# Shaping a nanobody against an XRE family transcriptional regulator

The starting design is a nanobody that sets its CDR2 and CDR3 loops against a largely helical patch of an XRE family transcriptional regulator from Eubacteriales. All structures and binding effects here are computed, and none has been measured.

Target sequence: MIELGEKLKALRTENHLRQDQVARLVNVEKSSISMYETGMRQPSYTTLVRLADVFNVTTDYLLGRKNSSPLDLSGLTAAEAEMINQLVASMTDKNRKLEELKR

Starting nanobody: QVQLVESGGGLVQAGGSLRLSCAASGSDFSRYVKGWYRQAPGKQRELVAAILRLGHTSYADSVKGRFTISRDNAKNTVYLQMNSLKPGDTAVYYCNLFRIVLMKLDDYWGQGTQVTVSS

This is the structural model for those sequences.
């Protein structure tokens, strides 16, 4: 809730965008952006999707479900996606084993 | 890098129509937010229309119902259809492509095309 508003404000200010510029891009009033950023109002699901589009992040990132920048895999074939999944699994397992050795 | 070339501007009588085009080169066009902005003499540049990556469109109140933004991802081109033009639409129109990559704004602007609407 407040985490979403803080992320929106950080994304906007880091990129030197005004609240009115963001509001126009996602078709809401400037006051709505201000309310989202302070947590006084939550965006509708459609507005959330448009905000994610503008800032080039996933909705999961905005909602705090994952803290990493998302990779866009939508352009991959199924075979390519499987190769990426296997690579991610291998690297994740290596990193976990390295952390265990530090203990 | 992205280069943008606007075309389709010119002089038109009030009530007329123009279609602006903006051709992009050297980029992954589909991943940008596309927009048309305008700037009249002595005024600040304002957003006229935008189309998001997923297809959502938005418009300035002053042009709603008269202007339509569209894109052709295969041709790397964004369009602005301007109908029922008014003298108040007179401005330099700029094409803009932007996206945020790793929390940094990556944006590109055309050189602008003049639109003049006579009364």
């Amino acid at each position: 809730m407040i985490e979403l508003g803080e992320k929106l404000k950080a994304l906007r200010t880091e990129n030197h965008l005004r609240q009115d510029q963001v509001a126009r891009l996602v078709n809401v009033e400037k006051s709505s952006i201000s309310m989202y950023e302070t947590g006084m109002r939550q965006p509708s699901y459609t507005t959330l999707v448009r905000l994610a589009d503008v800032f080039n992040v996933t909705t999961d990132y905005l909602l705090g479900r994952k803290n990493s920048s998302p990779l866009d895999l939508s352009g991959l074939t199924a075979a390519e996606a499987e190769m990426i999944n296997q690579l991610v699994a291998s690297m994740t397992d290596k990193n976990r084993k390295l952390e265990e050795l530090k203990r | 890098q992205v280069q943008l070339v606007e075309s389709g501007g010119g002089l038109v009588q009030a009530g007329g129509s123009l279609r602006l085009s903006c051709a992009a080169s050297g980029s992954d066009f589909s991943r940008y937010v596309k927009g048309w902005y305008r700037q009249a003499p002595g005024k600040q540049r304002e957003l006229v229309a935008a189309i998001l990556r997923l297809g959502h469109t938005s418009y300035a109140d002053s042009v709603k119902g008269r202007f339509t933004i569209s894109r052709d991802n295969a041709k790397n081109t964004v369009y602005l259809q301007m109908n029922s033009l008014k003298p108040g639409d007179t401005a330099v129109y700029y094409c803009n492509l932007f996206r945020i990559v790793l929390m940094k704004l990556d944006d590109y602007w055309g050189q602008g095309t003049q639109v003049t609407v006579s009364s």

Numbering runs sequentially along each chain rather than following an antibody scheme. In CDR2, L52 rests on target R50, D53 and V54, R53 forms a salt bridge with target D53, and H56 hydrogen-bonds to target R50. In CDR3, F98 lies against target L25 and V54, and I100 against target N15 and F55. Each mutant changes the nanobody and is compared with the incumbent, the best design so far.

## The CDR2 and CDR3 surfaces

Does R31Q/H56Y compromise predicted binding? No, it improves it, and this mutant becomes the incumbent. Y56 gives up histidine's hydrogen bond to target R50 but still leans on that residue and now reaches target V26 and N27. The larger ring plausibly covers more surface, although Q31, which only grazes target G75, may also contribute.

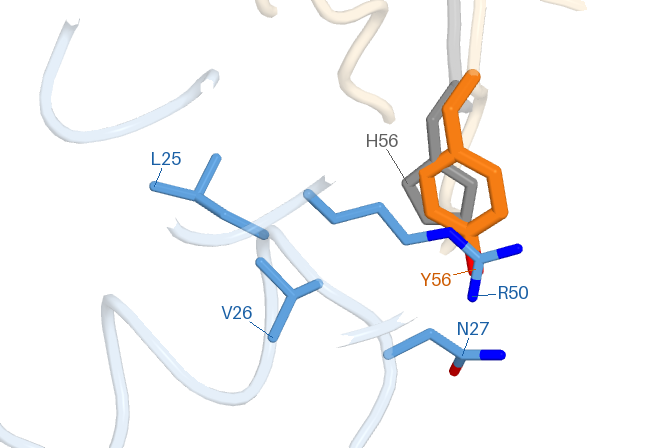
H56Y beside target V26, N27 and R50, with the old side chain gray, the new one orange and the target's residues blue. Here and below, any dashes link polar atoms that lie close in one sampled model; some don't hold up in repeat predictions, and the text doesn't count them.

Would L54G/M103G/L105R count as affinity maturation? Yes, predicted affinity rises, and all three changes are kept. G54 preserves a backbone hydrogen bond to target D53, while G103 loses methionine's contact with target L11. Where L105 only brushed target N15, R105 packs against it and hydrogen-bonds to the backbone of target N15 and H16. Arginine's reach and hydrogen-bond donors may explain the gain.

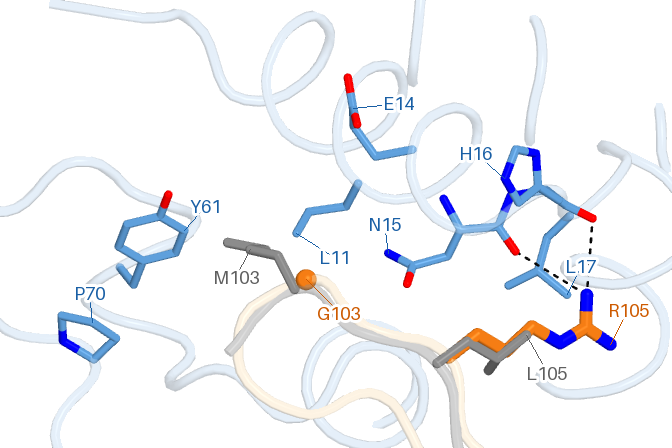
L105R and M103G near target L11, N15, H16 and L17.

Does L52F/F98I/G103S make the modelled association less stable? Yes, far less, and no reliable pose emerges. L52 had nestled against target R50, D53 and V54, where phenylalanine may be too bulky. F98 and G103 made only light contacts, but their replacements cannot be ruled out as causes.

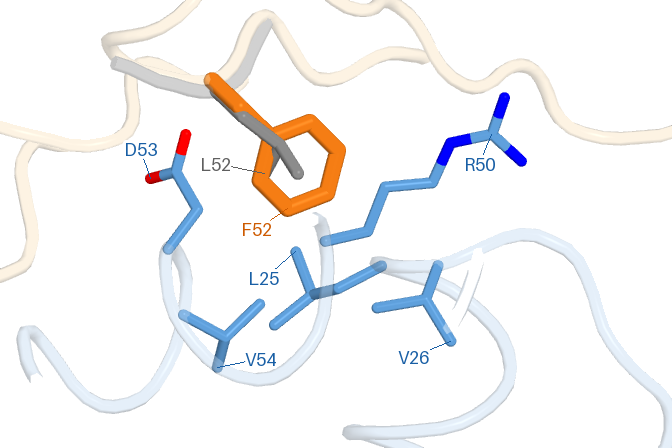
L52F, overlaid on the incumbent's pose, near target R50, D53 and V54.

Is predicted binding compromised by Y56N/G103L? Yes, it weakens. N56 keeps target R50 but lets go of target V26 and N27, and the nanobody's S58 takes up the latter contact. L103 merely skims target L11 and N15, apparently too little to make up for the missing ring.

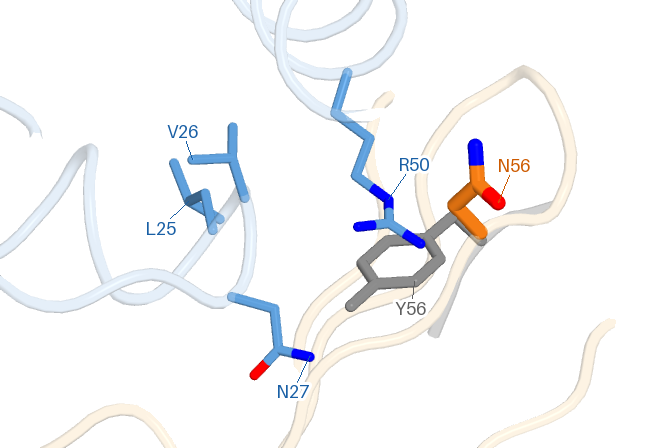
Y56N near target V26, N27 and R50.

## Around target R24, L25 and N15

Is R53P/S58P/F98Y expected to mature affinity? No, it erodes it sharply. P53 loses the salt bridge and hydrogen bonds to target D53. P58 touches target L25 but cannot donate serine's hydrogen bonds to the backbone of target R24 and L25. These losses seem to outweigh new contacts, including a hydrogen bond from Y98 to the backbone of target V54.

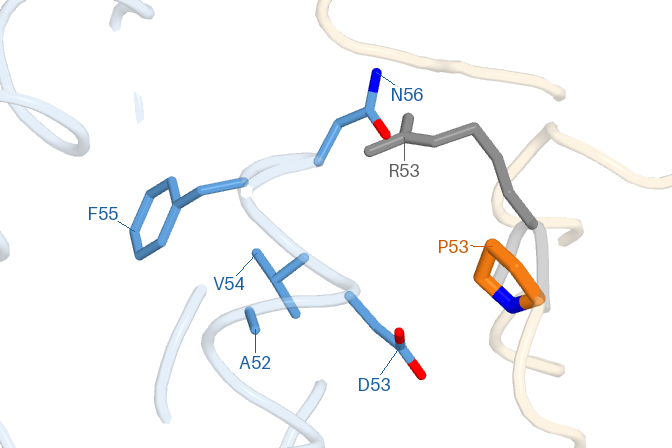
R53P near target D53 and N56.

Does Y59K/L102Q/K104R destabilize the predicted complex? No, it becomes more stable, and this mutant takes over as incumbent. Y59 had no lasting contact, whereas K59 hydrogen-bonds through its backbone to target R24. Position 102 stays clear of the target, position 104 still just brushes target N15, and R105 loses its hold on that asparagine. The contacts do not fully explain the gain.

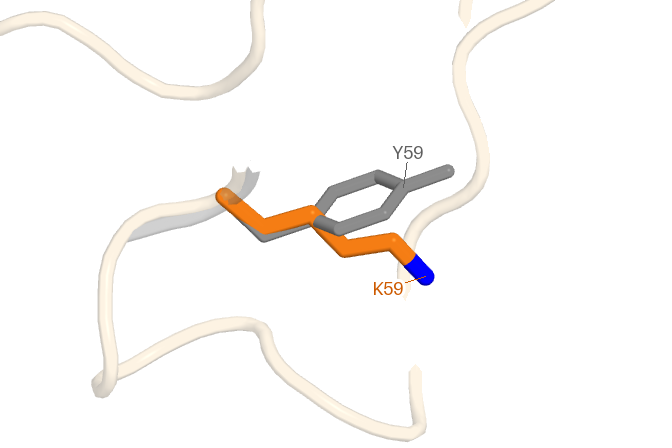
Y59K, with no target residue close enough to be drawn.

Does Y56S/R104E/R105H compromise modelled binding? Yes, severely. S56 retains only target R50, and E104 loses arginine's light touch on target N15. H105 gives up both the hydrogen bond to the backbone of target H16 and the packing on target L17. Shorter side chains probably leave both loops with less grip.

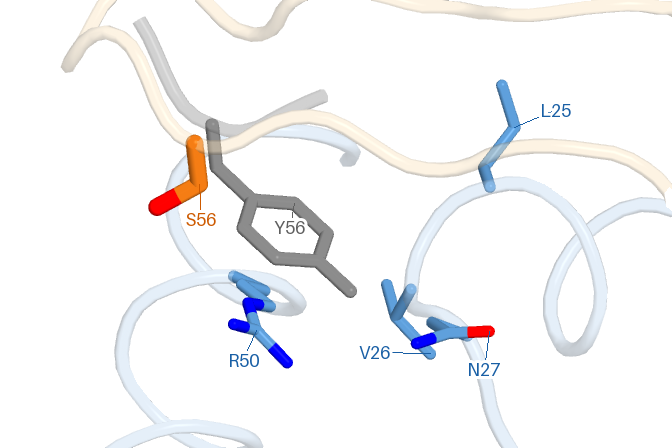
Y56S near target V26, N27 and R50.

Would S58V/F98V/G103Q mature predicted affinity? No, it falls steeply. V58 rests on target L25 and N27 but has no hydroxyl for the target's backbone. V98 loses phenylalanine's contact with target L25, and Q103 finds no steady partner. Y56 also trades packing on target V26 for a hydrogen bond to target N27, so the damage may be shared.

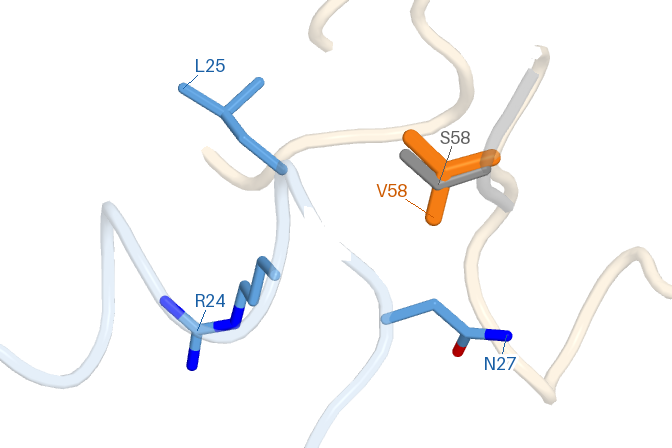
S58V near target R24, L25 and N27.

## The patch around target D53

Does R53F/K59W/I100Y make the computed association less stable? Yes, much less, leaving no trustworthy pose. Phenylalanine cannot reproduce R53's salt bridge to target D53. The other large rings might disturb K59's backbone bond to target R24 or I100's fit against target N15 and F55, but the effects cannot be separated.

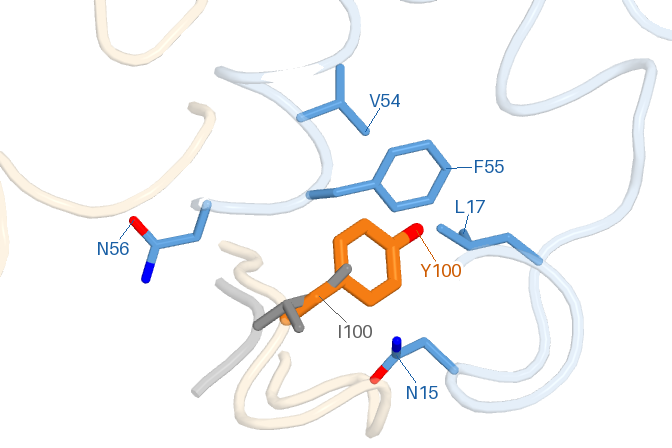
I100Y, overlaid on the incumbent's pose, near target N15, F55 and N56.

Does R53H/Y56S harm predicted binding? Yes, greatly. H53 still touches target D53 and hydrogen-bonds to its backbone, but the salt bridge and the packing on target N56 are gone. S56 again fails to reach target V26 and N27.

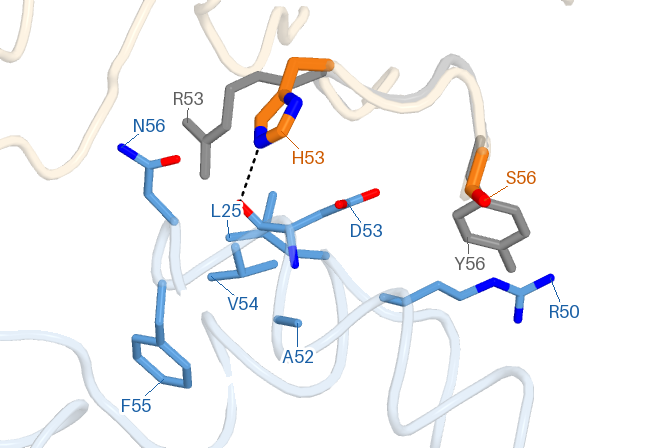
R53H and Y56S near target R50, D53 and N56.

Would R53H/R104Q be an affinity-maturing step? No, predicted affinity declines, though less than in the previous mutant, which also lacked Y56. Q104 brushes target N15 just as arginine did. H53 hydrogen-bonds to target D53 but forms no salt bridge and misses target N56. Since histidine is short and mostly neutral, the result suggests that arginine's charge and length matter here.

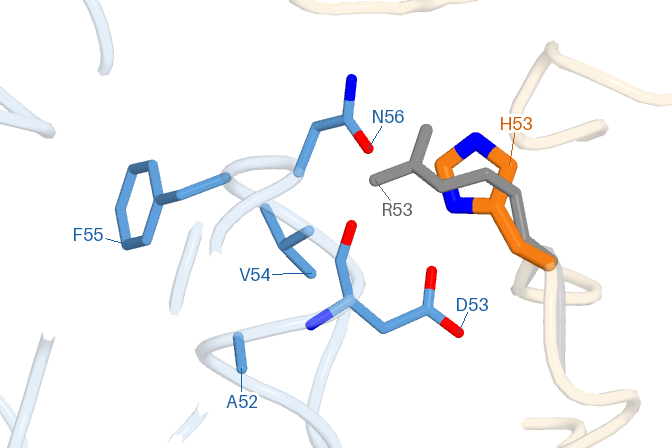
R53H near target D53 and N56.

Is the modelled complex less stable with V33G/L52G/S58M? Yes, by a wide margin, and its pose is uncertain. The glycines remove V33's light contact with target L25 and D53 and L52's packing on target R50, D53 and V54, probably leaving a hollow. M58 also lacks serine's hydroxyl.

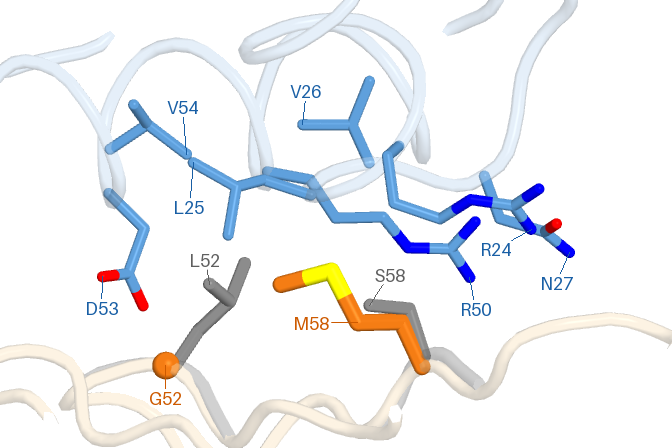
S58M and L52G, overlaid on the incumbent's pose, near target R24, L25, D53 and V54.

Does R53F/S58L compromise computed binding? Yes, drastically, again with no dependable pose. Both changes put hydrophobic groups where polar ones had partners: target D53 for R53, and the backbone of target R24 and L25 for S58. Burying those partners without their bonds would likely be costly.

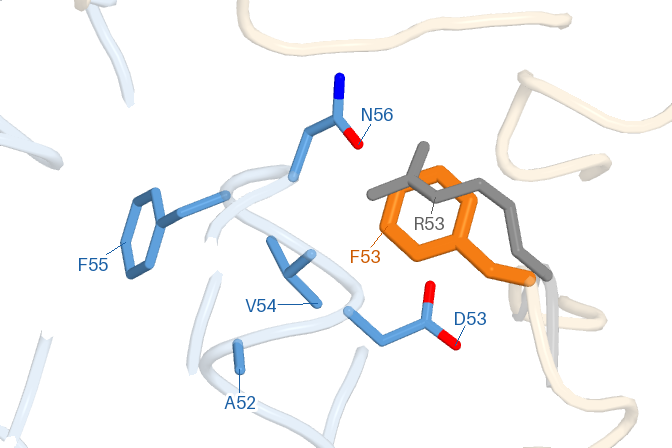
R53F, overlaid on the incumbent's pose, near target D53 and N56.

## Target R50 and the CDR3 edge

Is A50K/Y56D/F98V predicted to mature affinity? No, it drops heavily, and the nanobody cannot be placed with confidence. A50 lightly touched target L25, where a long, charged lysine may not fit. The other changes remove the rings that covered target L25, V26 and N27.

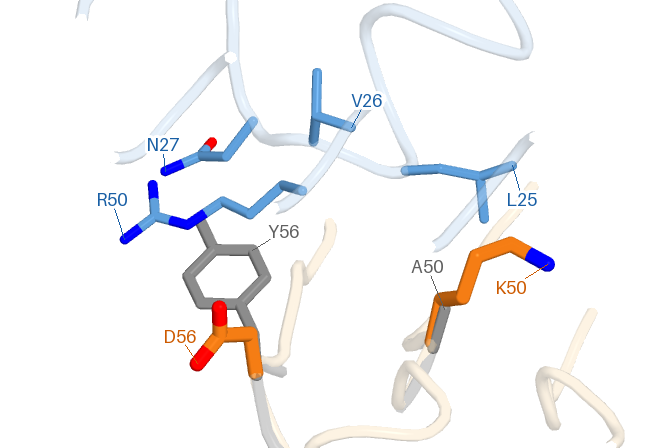
Y56D and A50K, overlaid on the incumbent's pose, near target L25, V26, N27 and R50.

Does Y56D/K59Y/R105L loosen the predicted association? Yes, it is less stable. D56 gains a salt bridge to target R50 but abandons target V26 and N27. Y59 loses the bond to target R24, and L105 loses target H16 and L17. An attractive new charge pair appears insufficient to offset all this.

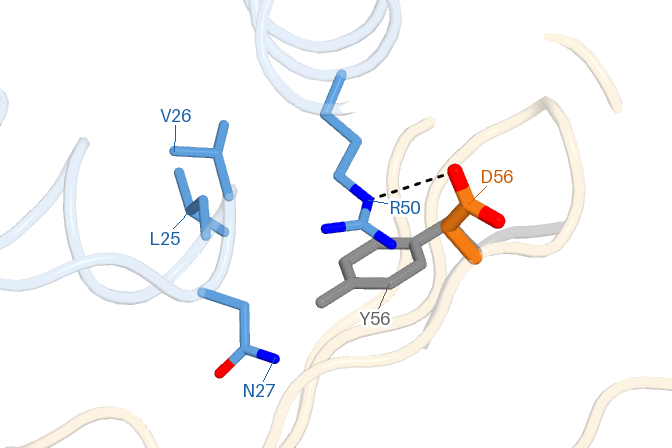
Y56D near target V26, N27 and R50.

Does Y56M/I100M/R105M compromise predicted binding? Yes, by a lot. M100 keeps isoleucine's contacts and adds target L17. However, M56 lies against target V49 and R50 instead of spanning to target V26 and N27, and M105 loses the hydrogen bond to target H16. S58 also loses its bond to the backbone of target R24, and T57's new backbone bond to target R50 does not seem to compensate.

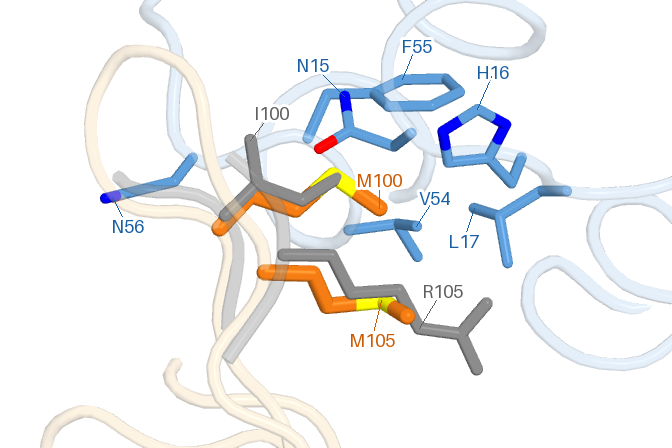
I100M and R105M near target N15, H16, L17 and F55.

## What this target wants

The best design carries R31Q/L54G/H56Y/Y59K/L102Q/M103G/K104R/L105R. It is predicted to bind far better than the start, with a confidently modelled interface.

Final nanobody: QVQLVESGGGLVQAGGSLRLSCAASGSDFSQYVKGWYRQAPGKQRELVAAILRGGYTSKADSVKGRFTISRDNAKNTVYLQMNSLKPGDTAVYYCNLFRIVQGRRDDYWGQGTQVTVSS

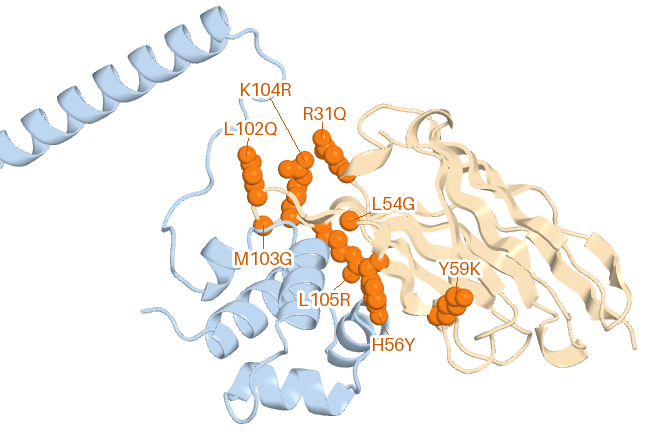
The final complex, with the target pale blue, the nanobody pale orange and the side chains that differ from the start as orange spheres.

Because changes always came in groups, each positional preference is an inference. In CDR2, the predictions favor a medium-sized hydrophobic L52 against target V54, a long, positive R53 paired with target D53, a broad Y56 ring spanning target V26, N27 and R50, and a small S58 donating hydrogen bonds to the target's backbone. G54 and K59 contribute through their own backbones.

In CDR3, the predictions favor F98 on target L25, a hydrophobic I100 against target N15 and F55, and R105 reaching target H16 and L17. Position 103 needs no more than glycine. They argue against resizing L52, neutralizing R53, removing the ring at 56 or replacing S58 with a nonpolar residue.